User: The target is a DUF3237 domain-containing protein from Archangium, possibly just one domain of it: MTALPGALGSFEGMGLHPVGRFRIALGEVQTVGSVAQGQRRVSLITGGRVEGPFFTGEVLPGGSDWQLIRGDGVVEIDARFVVQLQEGGLLSVRNQGYRHGPPEVMAALARGEQVPAHAYYFCSVLWFEAPEGRLSWLGKTLVLATGTREGGEVRFEAAAMAHPGGASTKSLDLVRKPVDVPSPSGRGPG

The starting binder is a nanobody: QVQLAETGGGLVQPGGARTLSCAASESILNLAAMGWYRQAPGKPRELVAEIIAELAIYYGDSLKGRFTISRDNAANTVNLQMNNLAPEDTALYYCNAKLWESGRIGEYWGQGTQVTVSS

Folding the sequences together gives this model.
Amino acid sequence: MTALPGALGSFEGMGLHPVGRFRIALGEVQTVGSVAQGQRRVSLITGGRVEGPFFTGEVLPGGSDWQLIRGDGVVEIDARFVVQLQEGGLLSVRNQGYRHGPPEVMAALARGEQVPAHAYYFCSVLWFEAPEGRLSWLGKTLVLATGTREGGEVRFEAAAMAHPGGASTKSLDLVRKPVDVPSPSGRGPG
Amino acid sequence: QVQLAETGGGLVQPGGARTLSCAASESILNLAAMGWYRQAPGKPRELVAEIIAELAIYYGDSLKGRFTISRDNAANTVNLQMNNLAPEDTALYYCNAKLWESGRIGEYWGQGTQVTVSS
Repeated sequence: MTALPGALGSFEGMGLHPVGRFRIALGEVQTVGSVAQGQRRVSLITGGRVEGPFFTGEVLPGGSDWQLIRGDGVVEIDARFVVQLQEGGLLSVRNQGYRHGPPEVMAALARGEQVPAHAYYFCSVLWFEAPEGRLSWLGKTLVLATGTREGGEVRFEAAAMAHPGGASTKSLDLVRKPVDVPSPSGRGPG
Repeated sequence: QVQLAETGGGLVQPGGARTLSCAASESILNLAAMGWYRQAPGKPRELVAEIIAELAIYYGDSLKGRFTISRDNAANTVNLQMNNLAPEDTALYYCNAKLWESGRIGEYWGQGTQVTVSS
């Protein structure tokens, strides 16, 4: 008996909802070299765009990805950048994840060369900080991404993970004030 | 293409209640967002409430305590329960939906339903 109980059903409650497509323009790579944890390099971010169902915007220059190439060949991604929202306001983004594949593919990526997207693994988690308002939910929602290196940019598609049974929307409702019972007395309690 | 039909508008007295309903031509479970906007005479259109997929619900700043948005999957509607209405709530209320398809966002609007609050 090798079948796992509930294999197909174990994923039924995991809802993924599109958040957007990110295109991150890359600039200079600053090679620190060998450090205690591995090989450190810093890839500068010079711009880009975000398009999605809830917001659109431009990636501001000045961000960077603090990559660590581990002894086992895994690249740890740790990027931070700011998005200027089309609607106004700023969105802080941190992108943490892993990139790995065959050594020759990873060496080509480190040189900025184009390689087939399916030749390597590139997945991450996005952490958002949004100003108080309609996008605040990004700051308390896990967002997953799959990425590719495309010429002078990194592209990734991001999807938000819903709690089974829609609990994320229910938790937002749980702290709201009671709805006033209809009466002729005017404004109800706040 | 998503077609949206609002119902439930009309005249109501101050302090009264009213429920608006928006039916969609496509399954509301496939929409990225669906909600309500309003526009009072001489004012810009403003977001009232929005259901963002299975992720979040947003209410405009001054409306959280009096208005409740909900989704009825069986009826394929999004509803806005409005309580303790005041004259400043008088507006044309529009249903809005957003659909993410093939990497592009589509935005769709209903024709609007008038809510008038007067003594």

Where does it sit?

Expert: Its CDR loops cover a patch that includes target His17, Pro53, Phe54, Arg134 and Trp137. Numbering runs sequentially along each chain, without an antibody scheme. None of these binders has been made or tested, so structures and outcomes alike are predictions.

User: The first design has Lys98Arg and Ile105Val, in CDR3. Lys98 grazes target Pro53, and Ile105 rests against it. How does predicted affinity change?

Expert: It rises, making this the current lead. Arg98 hydrogen-bonds to the backbone of target Pro53, despite lying near the positive target Arg134, and Val105 keeps the proline contact. The binder shifts, and its Glu50 forms a salt bridge with that arginine. The new polar contacts probably help, though neither mutation can be credited alone.

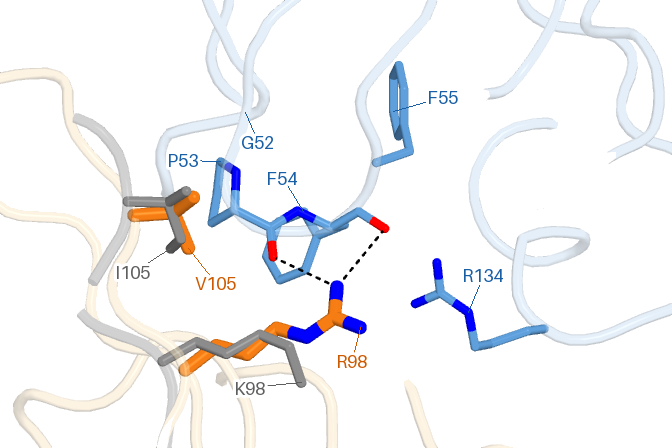
Lys98Arg and Ile105Val near target Pro53 and Arg134, with old side chains gray, new ones orange and target residues blue. In every panel, a dashed line is a polar contact in that particular model; the text follows the consensus of the predictions, so the two can differ.

User: Next come Ala33Leu and Glu107Asp. In CDR1, Ala33 touches target Phe54, while Glu107 has no stable contact. Does the modelled complex tighten or loosen?

Expert: It tightens, and both mutations carry forward. Leu33 lies against target Phe54, Asp107 stays out of contact, and binder Arg98 now nestles against target Pro53. Leucine may cover the aromatic ring better than alanine.

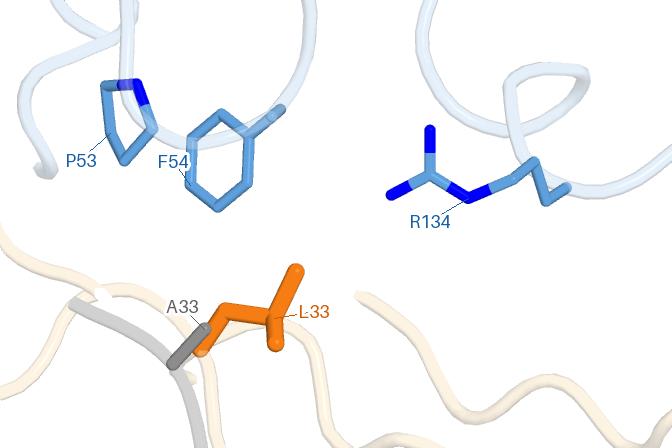
Ala33Leu beside target Pro53 and Phe54.

User: Consider Leu33Pro with Ile52Val. Both old residues touch target Phe54, and Ile52, in CDR2, also meets target Trp137. Is predicted binding up, down or flat?

Expert: Down. Pro33 touches target Pro53 and Phe54, but Val52 no longer reaches the tryptophan, and binder Ala32 and Ala53 lose contacts as the pose moves. Shorter side chains probably fill this hydrophobic patch less well.

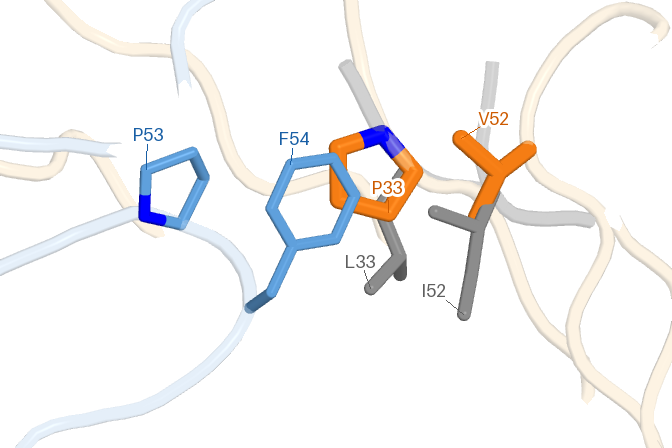
Leu33Pro and Ile52Val near target Pro53 and Phe54, with the old binder overlaid on the new pose.

User: Leu33Ala and Val105Ile restore two starting residues. Leu33 covers target Phe54, and Val105 sits against target Glu51, Gly52 and Pro53. Is this a better binder than the current lead?

Expert: No, it is predicted to be poorer. Ala33 only skims the phenylalanine, Ile105 keeps just the proline, and binder Glu54 loses a backbone hydrogen bond to target Ser168. Looser packing at either position could be responsible.

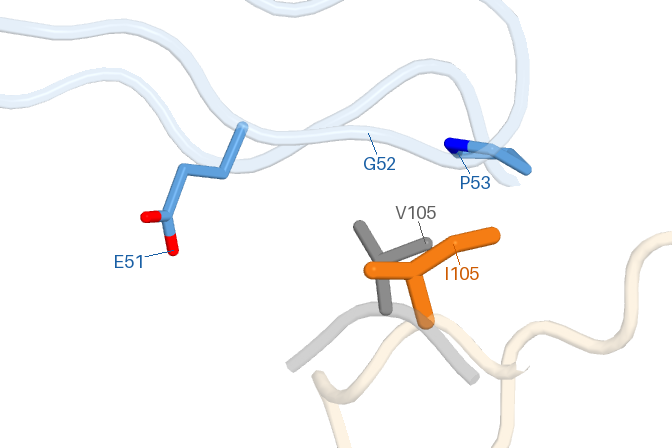
Val105Ile beside target Glu51, Gly52 and Pro53.

User: Binder Glu54 touches target His17 and bonds to target Ser168, while Arg98 holds target Pro53. Do Glu54Gln and Arg98Phe improve affinity?

Expert: No, predicted affinity drops sharply. No reliable pose emerges, so the new contacts are unknown. Phenylalanine cannot supply arginine's side-chain hydrogen bond, but removing the glutamate's charge might matter too.

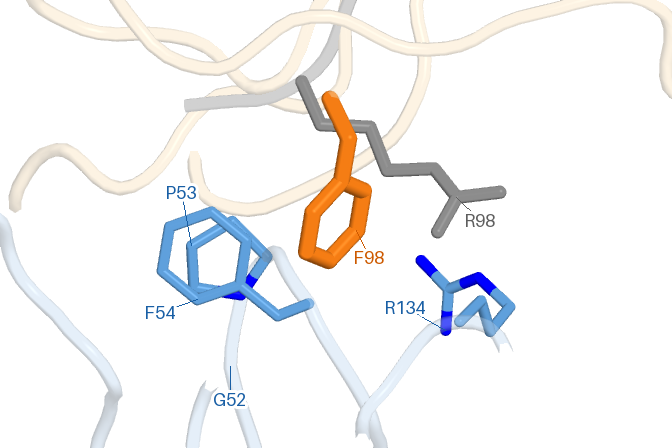
Arg98Phe overlaid on the earlier pose, near target Pro53 and Arg134.

User: What would you expect from Ile57Met, Tyr59Pro and Leu99Phe? Ile57 brushes target Leu172 and Asp173, Tyr59 has no lasting contact in the current lead, and Leu99 grazes target Pro53.

Expert: Expect much weaker binding, with no dependable placement on the target. Such slight contacts don't explain the loss. Proline may distort the strand following CDR2, since it restricts the backbone and lacks an amide hydrogen.

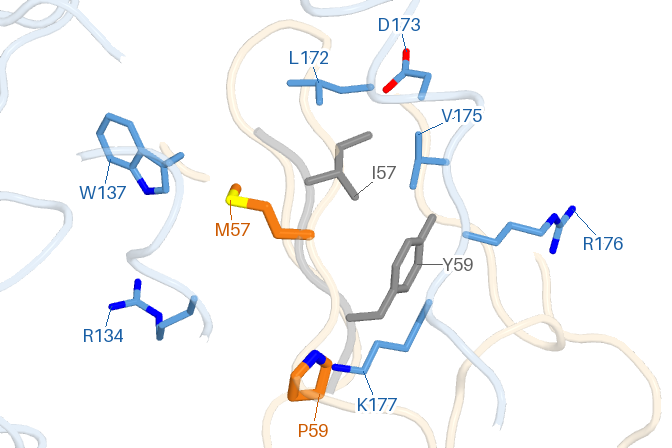
Ile57Met and Tyr59Pro overlaid on the earlier pose, near target Leu172, Asp173 and Arg176.

User: Now take Leu33Ala with Ala53Pro. Leu33 rests on target Phe54, and Ala53 on target His17. What happens to predicted affinity?

Expert: It holds about steady, and the current lead stays. Ala33 still touches the phenylalanine, while binder Pro53 only grazes the histidine. Binder Glu54 gains a hydrogen bond to that histidine, and binder Leu47 meets target Arg134. These gains may offset any losses, so leucine at 33 doesn't look indispensable.

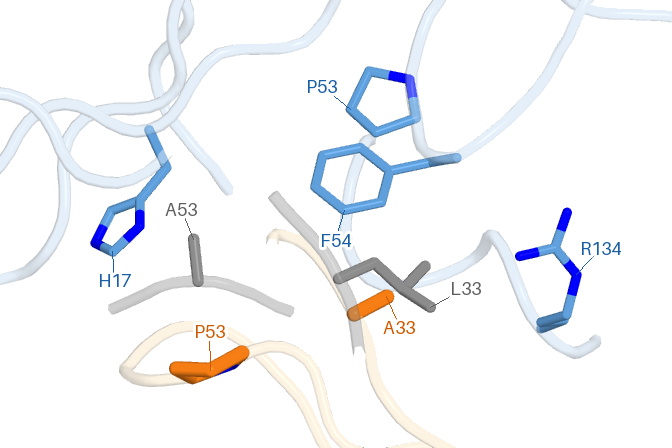
Leu33Ala and Ala53Pro near target His17 and Phe54.

User: Tyr59 has no firm partner, whereas Trp100 spans target Pro18, Gly20, Arg21, Glu51 and Gly52. Do Tyr59Trp and Trp100Leu tighten or loosen the complex?

Expert: They loosen it in the model. Trp59 just brushes target Val175. Leu100 keeps target Pro18, Gly20 and Arg21 and reaches Pro53, but loses Glu51 and Gly52. Tryptophan's broad ring probably suits this stretch better, even though binder Glu101 gains a backbone hydrogen bond.

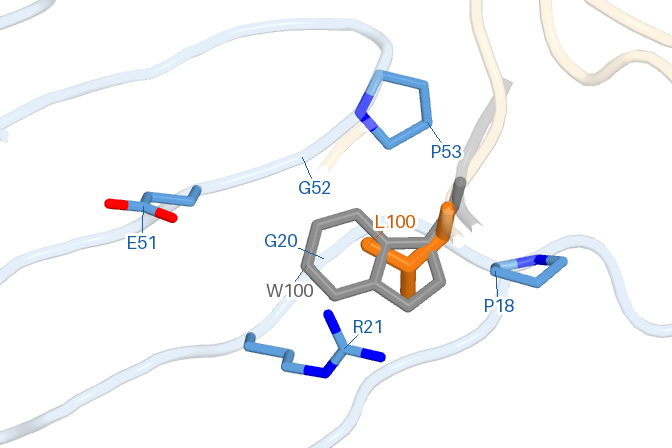
Trp100Leu among target Pro18, Arg21, Glu51 and Pro53.

User: How about Ala53Ile, Tyr59His and Arg98Leu? Ala53 meets target His17, Tyr59 is unengaged, and Arg98 bonds to target Pro53. Up, down or flat?

Expert: Far down in the prediction, with no trustworthy pose. Isoleucine may crowd the histidine, and leucine gives up arginine's hydrogen bond, but the effects can't be separated.

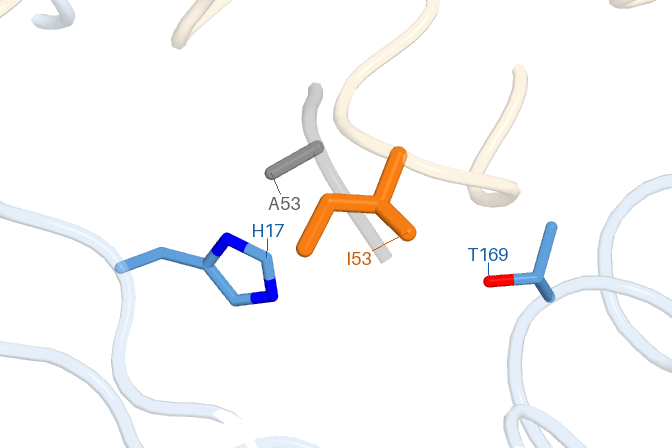
Ala53Ile overlaid on the earlier pose, near target His17 and Thr169.

User: Tyr59Ile and Val105Thr replace that unengaged tyrosine and the valine against target Glu51, Gly52 and Pro53. Does this beat the current lead?

Expert: No, it is a poorer binder in the model. Ile59 finds no stable partner, Thr105 only skims target Gly52 and Pro53, and binder Trp100 loses target Arg21. Threonine is about valine's size, so its polar hydroxyl may be what fits badly.

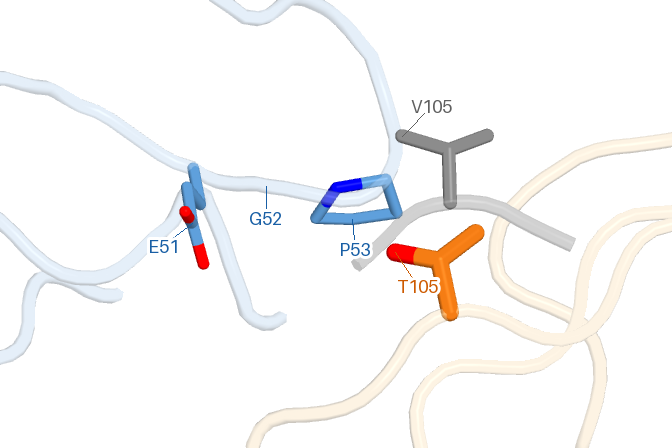
Val105Thr beside target Glu51, Gly52 and Pro53.

User: Ile52 lies against target Phe54 and Trp137, and Leu99 brushes target Pro53. Do Ile52Leu and Leu99Tyr improve affinity?

Expert: No, computed affinity drops. Both new residues keep the same partners, so the contacts offer little explanation. Isoleucine's branching may fit the two rings better.

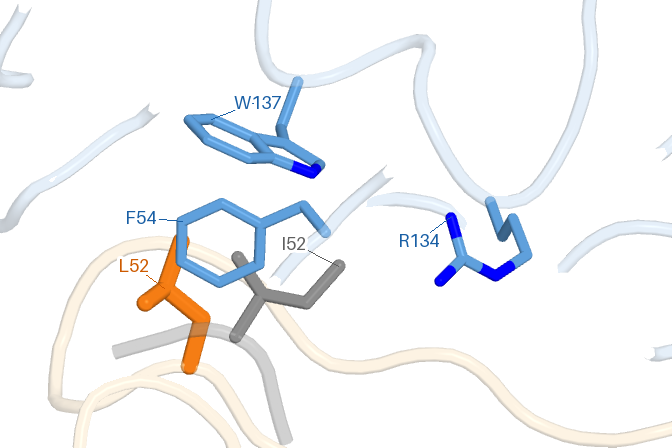
Ile52Leu near target Phe54 and Trp137.

User: Glu50 pairs with target Arg134, and Val105 contacts target Glu51, Gly52 and Pro53. What would you expect from Glu50Arg and Val105Ile?

Expert: Expect far weaker binding, and no convincing pose. The charge reversal is the likelier cause, since it would turn a salt bridge into repulsion, and earlier designs with Ile105 still dock.

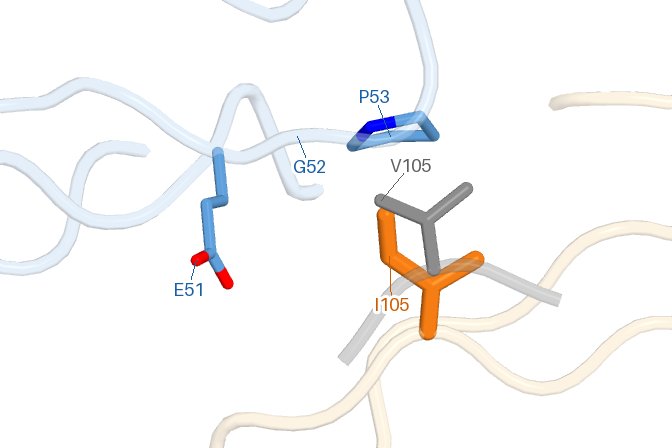
Val105Ile near target Glu51, Gly52 and Pro53.

User: Next are Tyr58Asp, Tyr59Phe and Val105Leu. Tyr58 leans on target Gly133 and Arg134, Tyr59 lacks a regular partner, and Val105 meets target residues 51 to 53. How does predicted affinity respond?

Expert: It falls steeply, and the binder's position is uncertain. Aspartate could in principle attract the arginine, but it lacks tyrosine's broad packing face. Leucine may also be too bulky at 105.

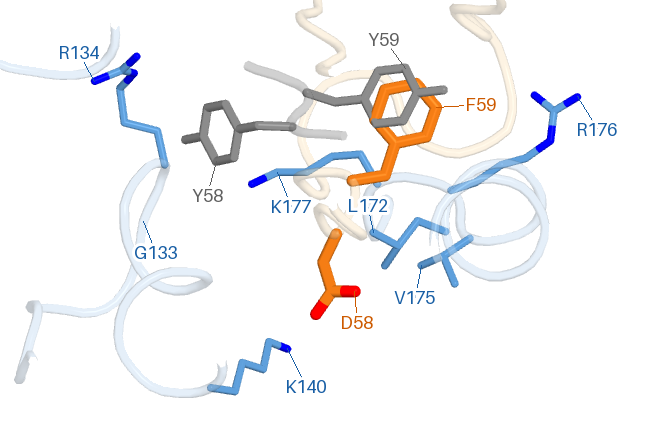
Tyr58Asp and Tyr59Phe overlaid on the earlier pose, near target Gly133, Arg134 and Arg176.

User: Consider Ile28Val, Ala32Ser and Leu55Phe. Ile28 has no stable contact, Ala32 touches target Pro53 and Phe54, and Leu55 sits among target His17, Trp137, Ala160 and Ala162. Tighter or looser?

Expert: The modelled complex tightens, and this becomes the current lead. Val28 stays out of contact and Ser32 keeps alanine's partners. Binder Phe55 retains leucine's neighbors and adds target Thr141 and Met161, suggesting that the ring fills this pocket better, though it isn't tried alone. The gain comes despite binder Glu54 and Arg98 losing their hydrogen bonds, and Arg98 also moves away from target Arg134.

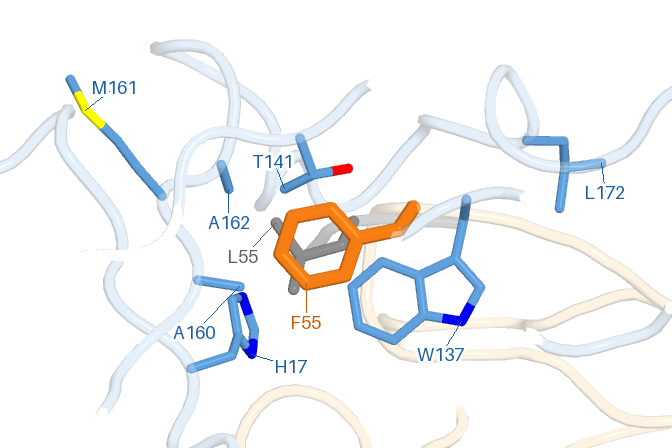
Leu55Phe among target His17, Trp137, Thr141 and Met161.

User: Glu50Met and Tyr58Gly change the salt bridge to target Arg134 and the ring against target Gly133 and Arg134. Up, down or flat?

Expert: Predicted binding is far down. Met50 merely grazes the arginine, and Gly58 brushes target Val175. Binder Lys64 gains a salt bridge to target Asp173, but that apparently cannot replace the charge pairing and packing lost around the arginine.

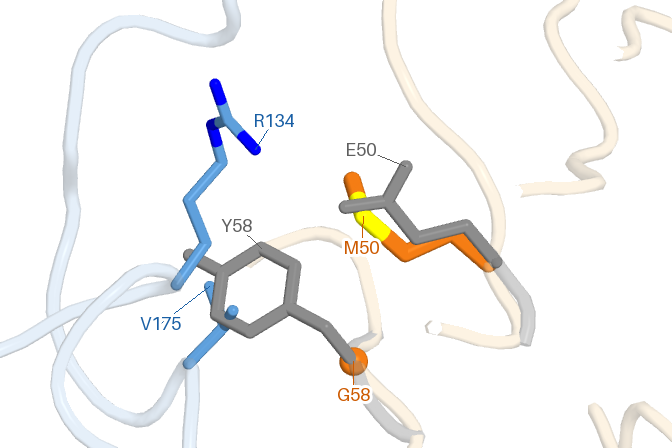
Glu50Met and Tyr58Gly near target Arg134 and Val175, with the old binder overlaid on the new pose.

User: Binder Glu54 now touches target His17, Ala162 and Gly166, and Phe55 fills the pocket by target Trp137. Do Glu54Gln and Phe55Asn make a better binder?

Expert: No, a much poorer one by prediction. Gln54 keeps only the histidine, and Asn55 leaves the pocket to skim target Gly166, Ala167 and Thr169. A small polar amide probably suits that largely nonpolar hollow badly.

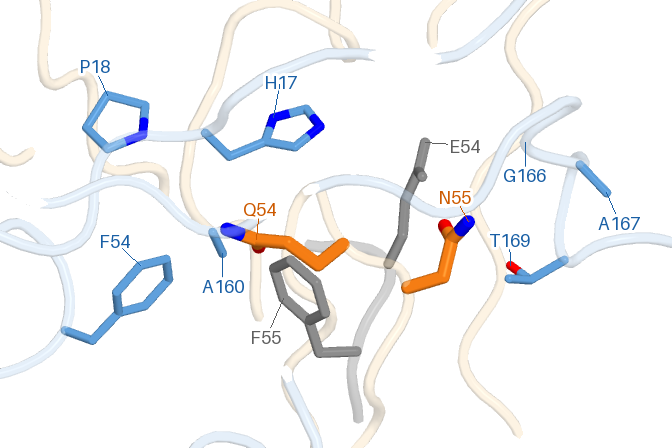
Glu54Gln and Phe55Asn near target His17, Gly166, Ala167 and Thr169.

User: Which design is best overall?

Expert: The one carrying Ile28Val, Ala32Ser, Ala33Leu, Leu55Phe, Lys98Arg, Ile105Val and Glu107Asp, which has a confidently modelled interface and is predicted to bind far better than the start: QVQLAETGGGLVQPGGARTLSCAASESVLNLSLMGWYRQAPGKPRELVAEIIAEFAIYYGDSLKGRFTISRDNAANTVNLQMNNLAPEDTALYYCNARLWESGRVGDYWGQGTQVTVSS

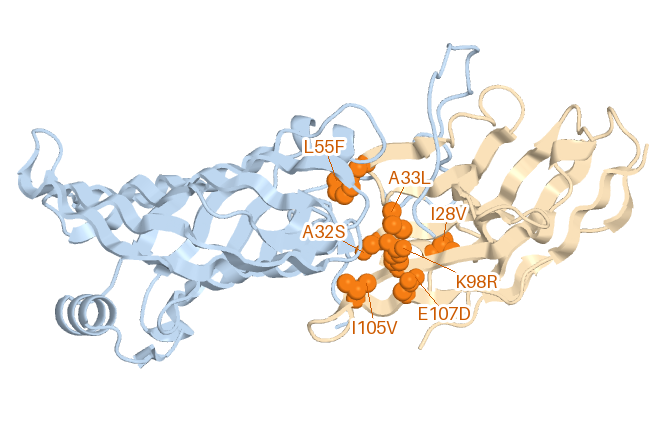
The whole final complex, with the target pale blue, the binder pale orange and side chains that differ from the start as orange spheres.

User: What does this target want from a binder?

Expert: The predictions favor a hydrophobic core, with binder Phe55 in the pocket by target His17 and Trp137, Ile52 against target Phe54 and Trp137, and Leu33 on target Phe54, although alanine can serve there. They favor an acid at binder position 50 and an aromatic ring at 58, both meeting target Arg134. In CDR3, they favor a broad Trp100, with Arg98 and a compact, nonpolar Val105 against target Pro53.

They disfavor removing or reversing the charge at 50, small polar residues at 55, smaller side chains at 58 or 100, and hydrophobic replacements at 98. Because every design changes several residues together, each preference remains an inference.